# Mutating an antibody Fv against a Moumouvirus ankyrin repeat protein

The target was an ankyrin repeat-containing protein from Moumouvirus, possibly a single domain of it. All structures and binding outcomes here were computed, and none was measured in a laboratory.

Target sequence: MINEYEFKKYLVDAIRIDNINSAIELIKKHKYYNVALDTSIKENYIMLVKYLIINKYCSIDDAIIISLENLQMEIFSYLKKFVTDLKPLLNVVILNNNADSIIQIMEKIQDPYNFFY

Starting Fv: VH: EVQLQESGPSLVKPSQTLSLTCSVTGDSVTGNLWSWIRKFPGNKLEYMGYILRDGDSDYHPSLKSRISITRDTSKNQYYLQLNSVTTEDTATYYCASGRGDVWGAGTTVTVSS VL: DIVLTQSPATLSVTPGDSVSLSCRASQSVRFYLHWYQQKSHESPRLLIKYIAILESGIPSRFSGSGSGTDFTLSINSVETEDFGMYFCQQTFQDLPTFGGGTKLEIK

Folding the sequences together gives this model.
């Protein structure tokens, strides 16, 4: 049985060689779902994020917050279609981040190109 | 709207197996994560474990050797089985949706001779 | 395991008082901190999620704040219906843990 640190290392290795089947096998075997979600978003690996959300292993709200904190706008754009009100989740991001990070996040959300697409 | 209701014995003898049922209405037992949580005398809450959409379960480390969480899709129910109970397992047992979104009413189980 | 330590264990107040309940985590739980209320003879009820988001139907006299390891539940002008147990919960780990609770009781 491997720990969360070891799991994350193996998962990043699988992601970086684009081996989604190996990544899914690691997740099913070791059951570190929250670590898998955080890692997948930070690595911008949208196919694994979709897997975790569609199969309901992880919270959509968690994924939206993590996506915004890491400026993963493609993943955020995919996830926001499942949520009716983003304002409470944006408030969580504001509470957890420094002013410079909040400015970057809000600029990306309010960018006319990103907002309309 | 999701509703959950626990059922089972209120009294179990030491060394026996505690078996509880959670009946789910308003959602499919295969469509969500479902939890068992217990509250001890003295108000301590403990996550016992949960069953995932794919049927896998995850358990509190201290319970791993004697706990089982399963489900029956035809009855839309999920179950707790706790083997080899002691008086320390006396608690109110709750089923819950997700990791605590909606809770059942709870059922008090006393483990006593 | 992430340990959540709640203080005080008991808080005795008169209706109309304003109070703050503390939850301290043994390591950062980031935004994964939630609050539950359990009144006498009731099951626990999700009150606040993600530090500060009030659940639907929760009165605005409740608020949450904090970050990382230190979190506070505040009740402005306690009402008689507010007496009971309050628990914090972390979901940073896949198997969540609860704090030991704070009992809010009438003085």

Residues are numbered sequentially along each chain. In the starting model, heavy-chain CDR-H2 lay against target Lys31, Tyr33 and the stretch from Asn55 to Tyr57, while light-chain CDR-L3 hydrogen-bonded to target Tyr33 and Asn34. CDR-L1 and CDR-L2 covered a helical surface where the target's acidic Asp38, Asp61, Asp62 and Glu69 adjoined its nonpolar Ile65, Ile66 and Val92. Each variant was compared with the template, meaning the best design up to that point.

## 1. Heavy-chain D54T

With D54T in CDR-H2, the modelled interface deteriorated sharply. Threonine kept aspartate's hydrogen bond and packing with target Tyr57 and added contact with Asn55. These contacts did not explain the drop, although losing a negative charge beside a lysine-rich part of the target may have mattered.

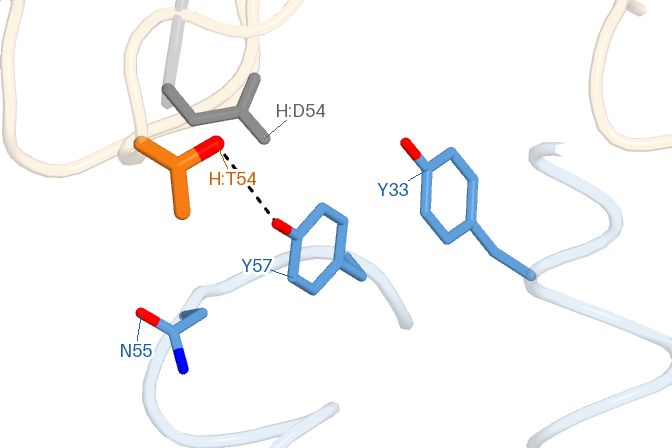
Heavy-chain D54T with target Tyr33, Asn55 and Tyr57, with the old side chain in gray, the new one in orange and target residues in blue. Each close-up shows one of several predicted models, with close polar atoms joined by dashes; the discussion ignores those that don't recur across predictions.

## 2. Light-chain F92Y

F92Y in CDR-L3 reduced predicted binding. Both residues hydrogen-bonded to target Asn34 through the backbone, leaving no evident reason for the cost of the added hydroxyl.

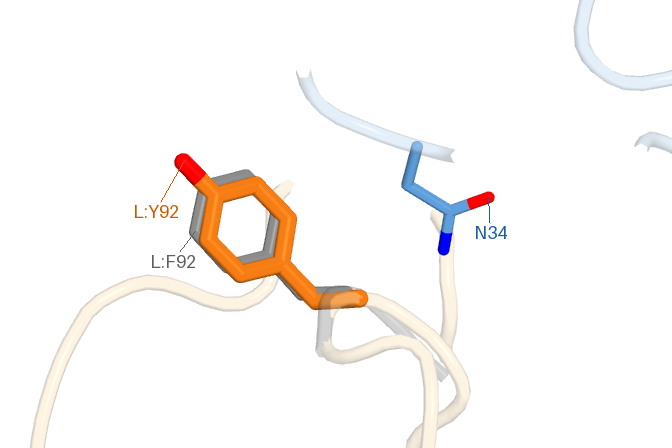
Light-chain F92Y with target Asn34.

## 3. Light-chain Y50L

The predicted effect of Y50L in CDR-L2 was positive, and this variant became the template. Tyrosine had hydrogen-bonded to target Ser59 and Asp62 and packed against Asp61, Asp62, Ile65 and Val92. Leucine only grazed that area, but light-chain Phe31 gained contact with target Asp62, and light-chain Ile53 with target Leu89. The smaller side chain may have let its neighbours settle closer, outweighing the lost hydrogen bonds.

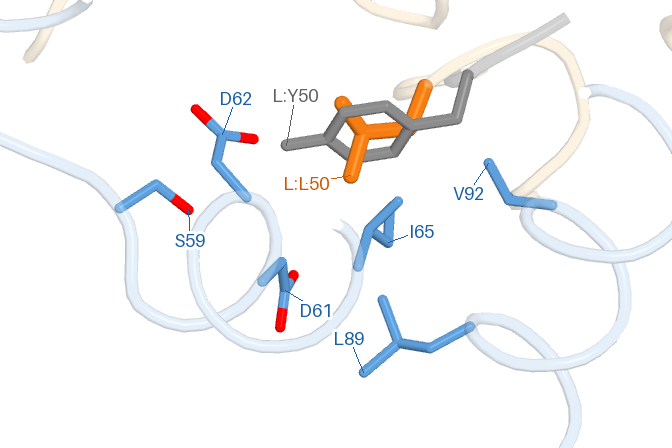
Light-chain Y50L with target Ser59, Asp61, Asp62, Ile65, Leu89 and Val92.

## 4. Heavy-chain R53N

R53N in CDR-H2 left predicted binding essentially unchanged and was not kept. Like arginine, asparagine hydrogen-bonded to the backbone of target Ile54 and rested against Asn55 and Lys56, so neither length nor positive charge seemed necessary.

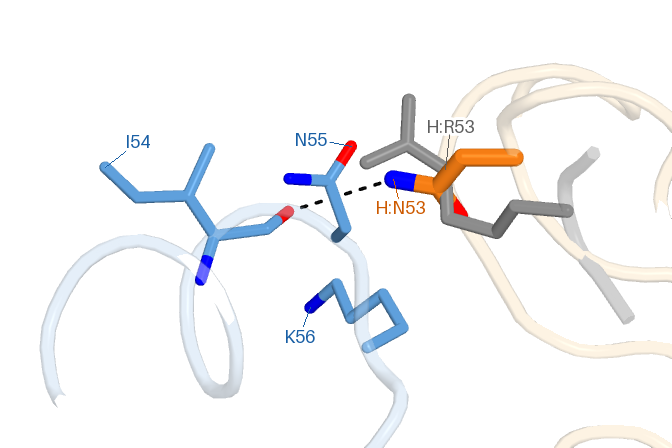
Heavy-chain R53N with target Ile54, Asn55 and Lys56.

## 5. Light-chain I51W

I51W in CDR-L2 was predicted to be very harmful. Isoleucine had just brushed target Leu95, whereas tryptophan pressed against Leu95 and Asn96. The added contact did not pay off, perhaps because the bulky ring disturbed how the loop sat against the helix.

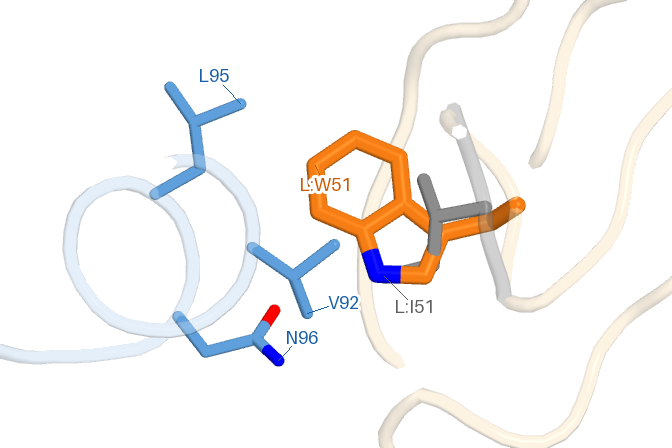
Light-chain I51W with target Val92, Leu95 and Asn96.

## 6. Heavy-chain D56Y

D56Y in CDR-H2 was expected to hurt binding considerably. Aspartate had formed a salt bridge with Lys31 in a target loop. Tyrosine still lay against that lysine but could not pair with its charge, which probably accounted for the loss.

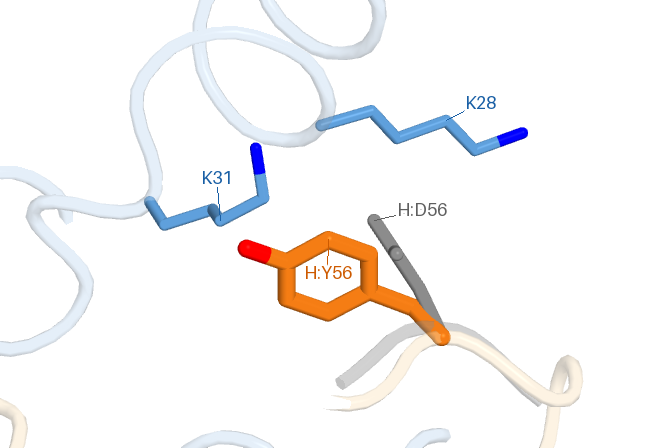
Heavy-chain D56Y with target Lys28 and Lys31.

## 7. Light-chain F31N

Predicted binding fell steeply with F31N in CDR-L1. Phenylalanine had covered target Asp62, Ile65, Ile66, Val92 and Asn96, while the small, polar asparagine made only glancing contacts. Light-chain Arg30 also lost its salt bridge to target Glu69. New hydrogen bonds from light-chain Tyr32 to target Asn34 and Asp62 apparently could not replace the ring's hydrophobic packing.

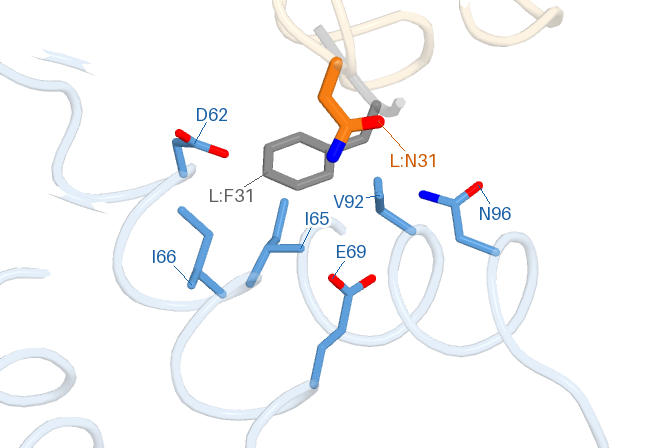
Light-chain F31N with target Asp62, Ile65, Ile66, Glu69, Val92 and Asn96.

## 8. Heavy-chain G31N

G31N in CDR-H1 was predicted to be harmless, but offered no gain and was set aside. Glycine had scarcely reached target Lys56. The variant formed a backbone hydrogen bond to it, and light-chain Leu50 packed against target Asp61, without any apparent benefit.

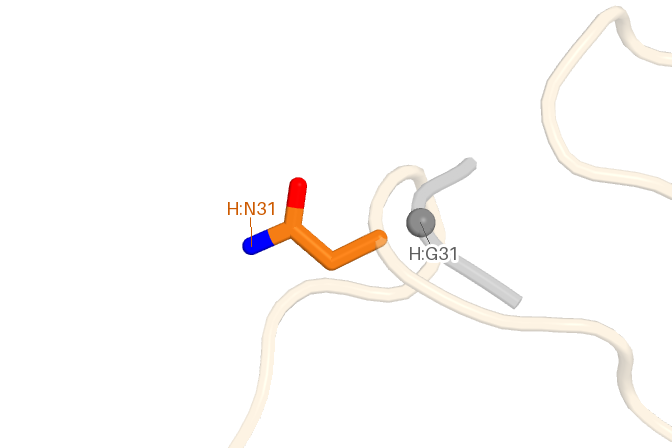
Heavy-chain G31N, with no target residue close enough to be drawn.

## 9. Heavy-chain G31S

The predicted effect of G31S was neutral, and the template stayed the same. Serine, like glycine, only skimmed target Lys56. Together with the asparagine variant, this suggested a peripheral position that tolerated small polar side chains.

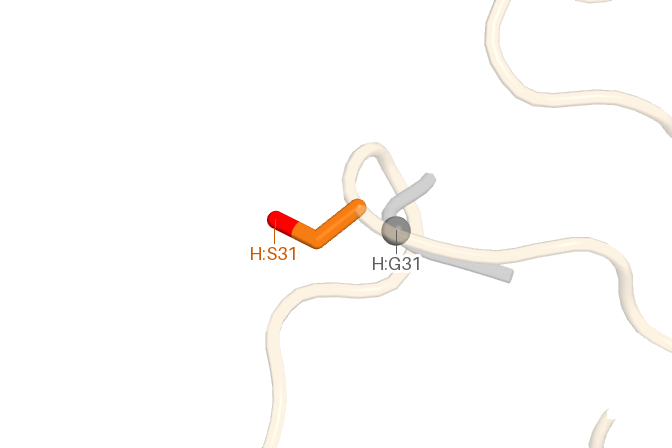
Heavy-chain G31S, with no target residue near enough to be shown.

## 10. Light-chain F31G

F31G had a strongly negative predicted effect. It removed the ring that had covered target Ile65, Ile66 and Val92, and the variant could not be placed on the target with confidence, so its contacts were unknown. Both replacements of Phe31 pointed to its role as a hydrophobic anchor.

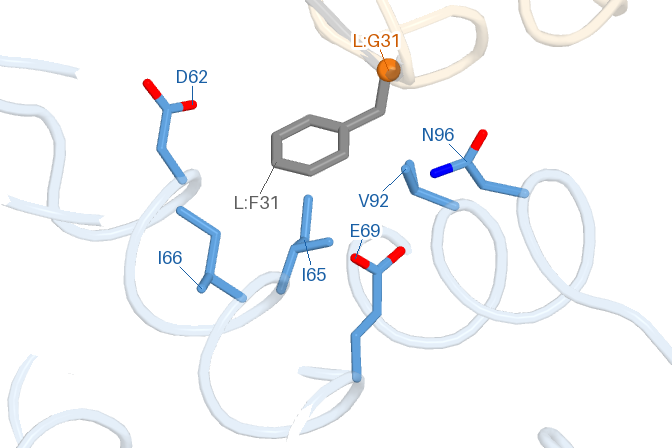
Light-chain F31G laid onto the template's pose, with target Asp62, Ile65, Ile66, Glu69, Val92 and Asn96.

## 11. Light-chain D94Y

The modelled interface deteriorated with D94Y in CDR-L3. Aspartate had packed against target Tyr32 and Tyr33 and hydrogen-bonded to the backbone of Tyr33 and Asn34. Tyrosine stayed against Tyr33 but bonded to the backbone of target Tyr57 instead. A short carboxylate, well suited to accepting bonds from backbone amides, was probably the better fit.

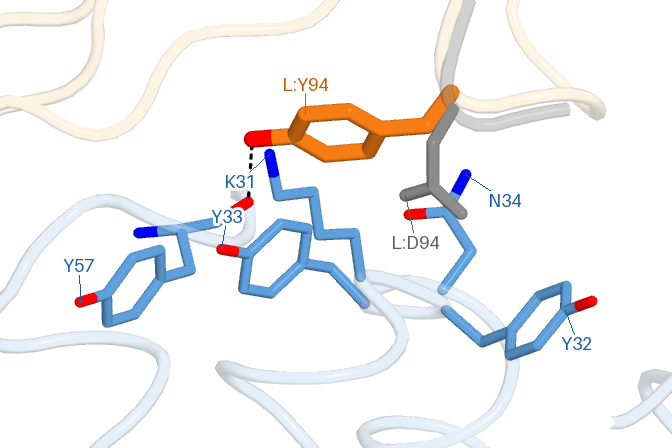
Light-chain D94Y with target Lys31, Tyr32, Tyr33, Asn34 and Tyr57.

## 12. Heavy-chain L52W

L52W in CDR-H2 made little difference to predicted binding and was not adopted. Tryptophan lay against target Tyr33 and Tyr57 as leucine had, and heavy-chain Asp58 gained a salt bridge to target Lys31. The site appeared to have room for a large ring without rewarding it.

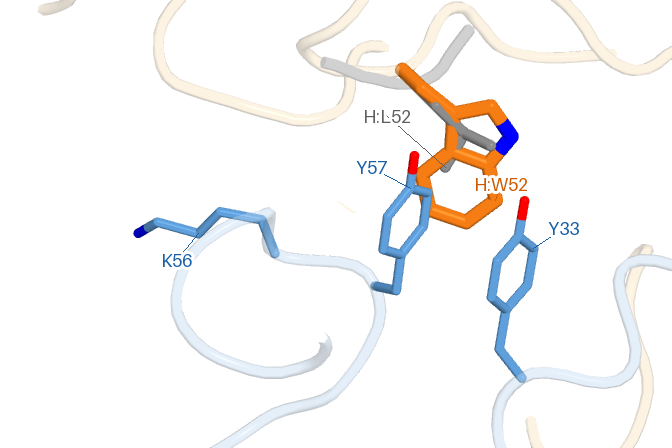
Heavy-chain L52W with target Tyr33, Lys56 and Tyr57.

## 13. Heavy-chain D56E

Predicted binding held steady with D56E, so aspartate was retained. Glutamate preserved the salt bridge to target Lys31. Set beside the tyrosine variant, this implied that negative charge mattered more here than exact length.

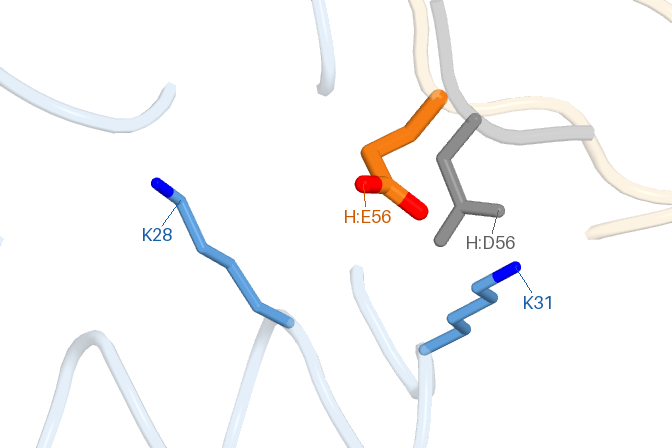
Heavy-chain D56E with target Lys28 and Lys31.

## 14. Light-chain Y32R

Y32R in CDR-L1 improved predicted binding and joined Y50L in the template. Arginine kept tyrosine's packing against target Asn34 and Asp62 and added salt bridges to Asp38 and Asp62. Light-chain Arg30 gave up its own bridge to Asp38, while light-chain Leu50 gained contact with target Asp61. The gain plausibly came from placing a positive charge between acidic residues on neighbouring helices.

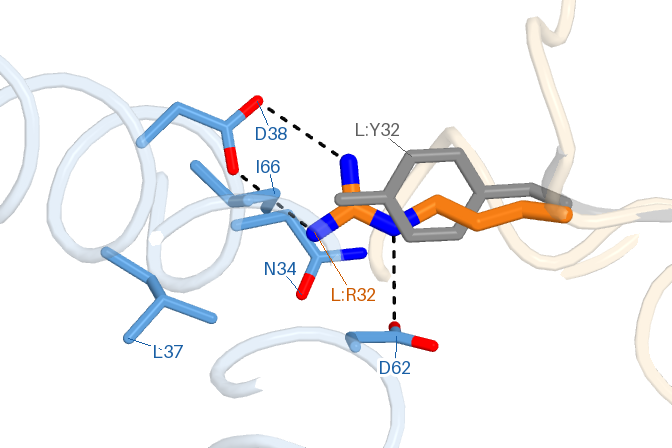
Light-chain Y32R with target Asn34, Leu37, Asp38, Asp62 and Ile66.

## 15. Light-chain F92L

F92L was expected neither to help nor to hurt, and was not carried forward. The backbone hydrogen bond to target Asn34 persisted. An aromatic ring thus seemed dispensable, although the earlier tyrosine variant showed that the side chain was not irrelevant.

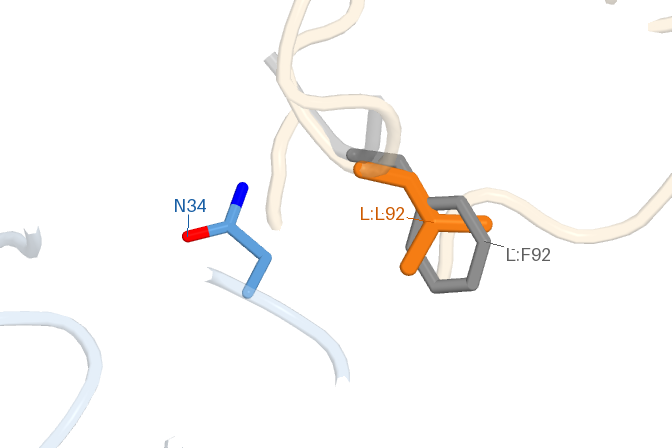
Light-chain F92L with target Asn34.

## 16. Light-chain I53M

With I53M in CDR-L2, predicted binding was about the same, and isoleucine stayed. Methionine covered the same target residues, Pro88, Leu89 and Val92, suggesting that either medium-sized nonpolar side chain suited this patch.

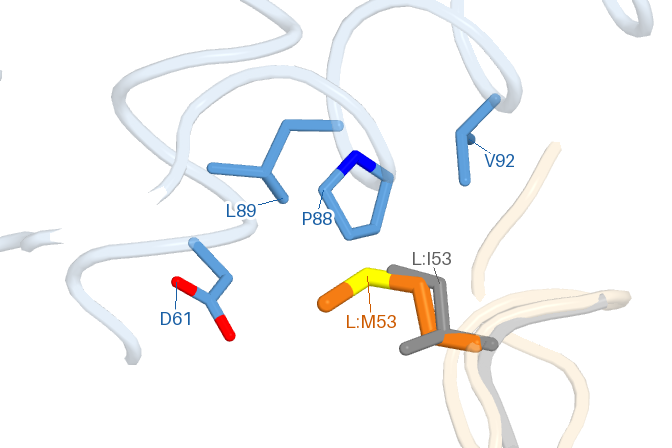
Light-chain I53M with target Asp61, Pro88, Leu89 and Val92.

## 17. Heavy-chain L52F

L52F had no appreciable predicted effect and did not enter the template. Phenylalanine kept leucine's packing against target Tyr33 and Tyr57. Elsewhere, light-chain Asp94 gained contact with target Tyr32, and light-chain Ile53 lost contact with target Leu89. As with tryptophan, an aromatic ring seemed to add nothing over leucine.

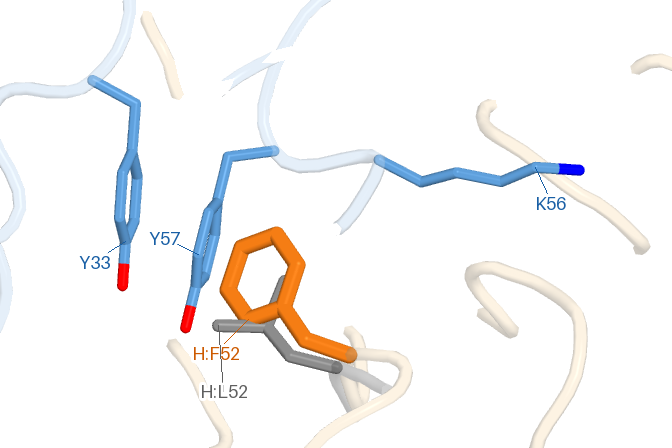
Heavy-chain L52F with target Tyr33, Lys56 and Tyr57.

## 18. Light-chain A52P

A52P in CDR-L2 was predicted to be harmful. Alanine had lightly touched target Asn91 and Leu95. Proline packed against Val92 and Leu95, but neighbouring light-chain Ile53 lost contact with target Leu89. Proline's constrained backbone may have shifted the loop unfavorably.

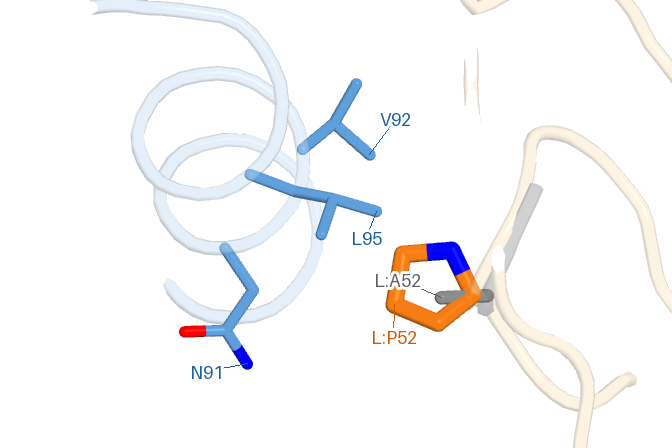
Light-chain A52P with target Asn91, Val92 and Leu95.

## The final design and what the target wants

The best design was variant 14, carrying light-chain Y50L/Y32R. Its predicted binding was far better than that of the starting Fv, and its interface was modelled with confidence.

Final Fv: VH: EVQLQESGPSLVKPSQTLSLTCSVTGDSVTGNLWSWIRKFPGNKLEYMGYILRDGDSDYHPSLKSRISITRDTSKNQYYLQLNSVTTEDTATYYCASGRGDVWGAGTTVTVSS VL: DIVLTQSPATLSVTPGDSVSLSCRASQSVRFRLHWYQQKSHESPRLLIKLIAILESGIPSRFSGSGSGTDFTLSINSVETEDFGMYFCQQTFQDLPTFGGGTKLEIK

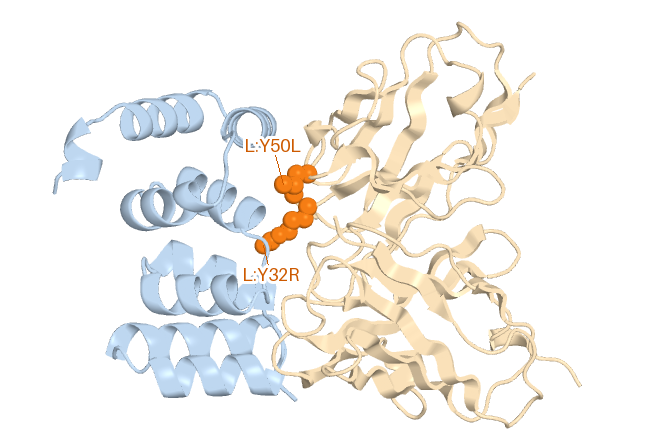
The final complex, with the target in pale blue, the binder in pale orange and the side chains that differ from the start as orange spheres.

On the light chain, the predictions favored a large hydrophobic anchor, Phe31, over target Ile65, Ile66 and Val92, with positive charges meeting the surrounding acids. Arg32 paired with target Asp38 and Asp62, while Arg30 and Lys49, neither of them mutated, paired with Glu69 and Asp61. Leucine was preferred to tyrosine at position 50, and isoleucine or methionine served at 53. In CDR-L3, Asp94 suited the backbone of target Tyr33 and Asn34, and position 92 accepted phenylalanine or leucine.

On the heavy chain, the predictions favored acids facing the target's lysines. Position 56 took aspartate or glutamate opposite Lys31, and Asp54 bonded to target Tyr57 and, in the final model, bridged to Lys28. Position 52 accepted leucine or larger hydrophobic rings against target Tyr33 and Tyr57, while positions 31 and 53 tolerated the polar replacements tried.

The predictions argued against shrinking light-chain Phe31 and against neutralizing heavy-chain Asp54, heavy-chain Asp56 or light-chain Asp94. They also disfavored light-chain tryptophan at 51, proline at 52 and tyrosine at 92. Extra contact alone was a poor guide to the modelled outcome, and matching the local charge and available space appeared to matter more.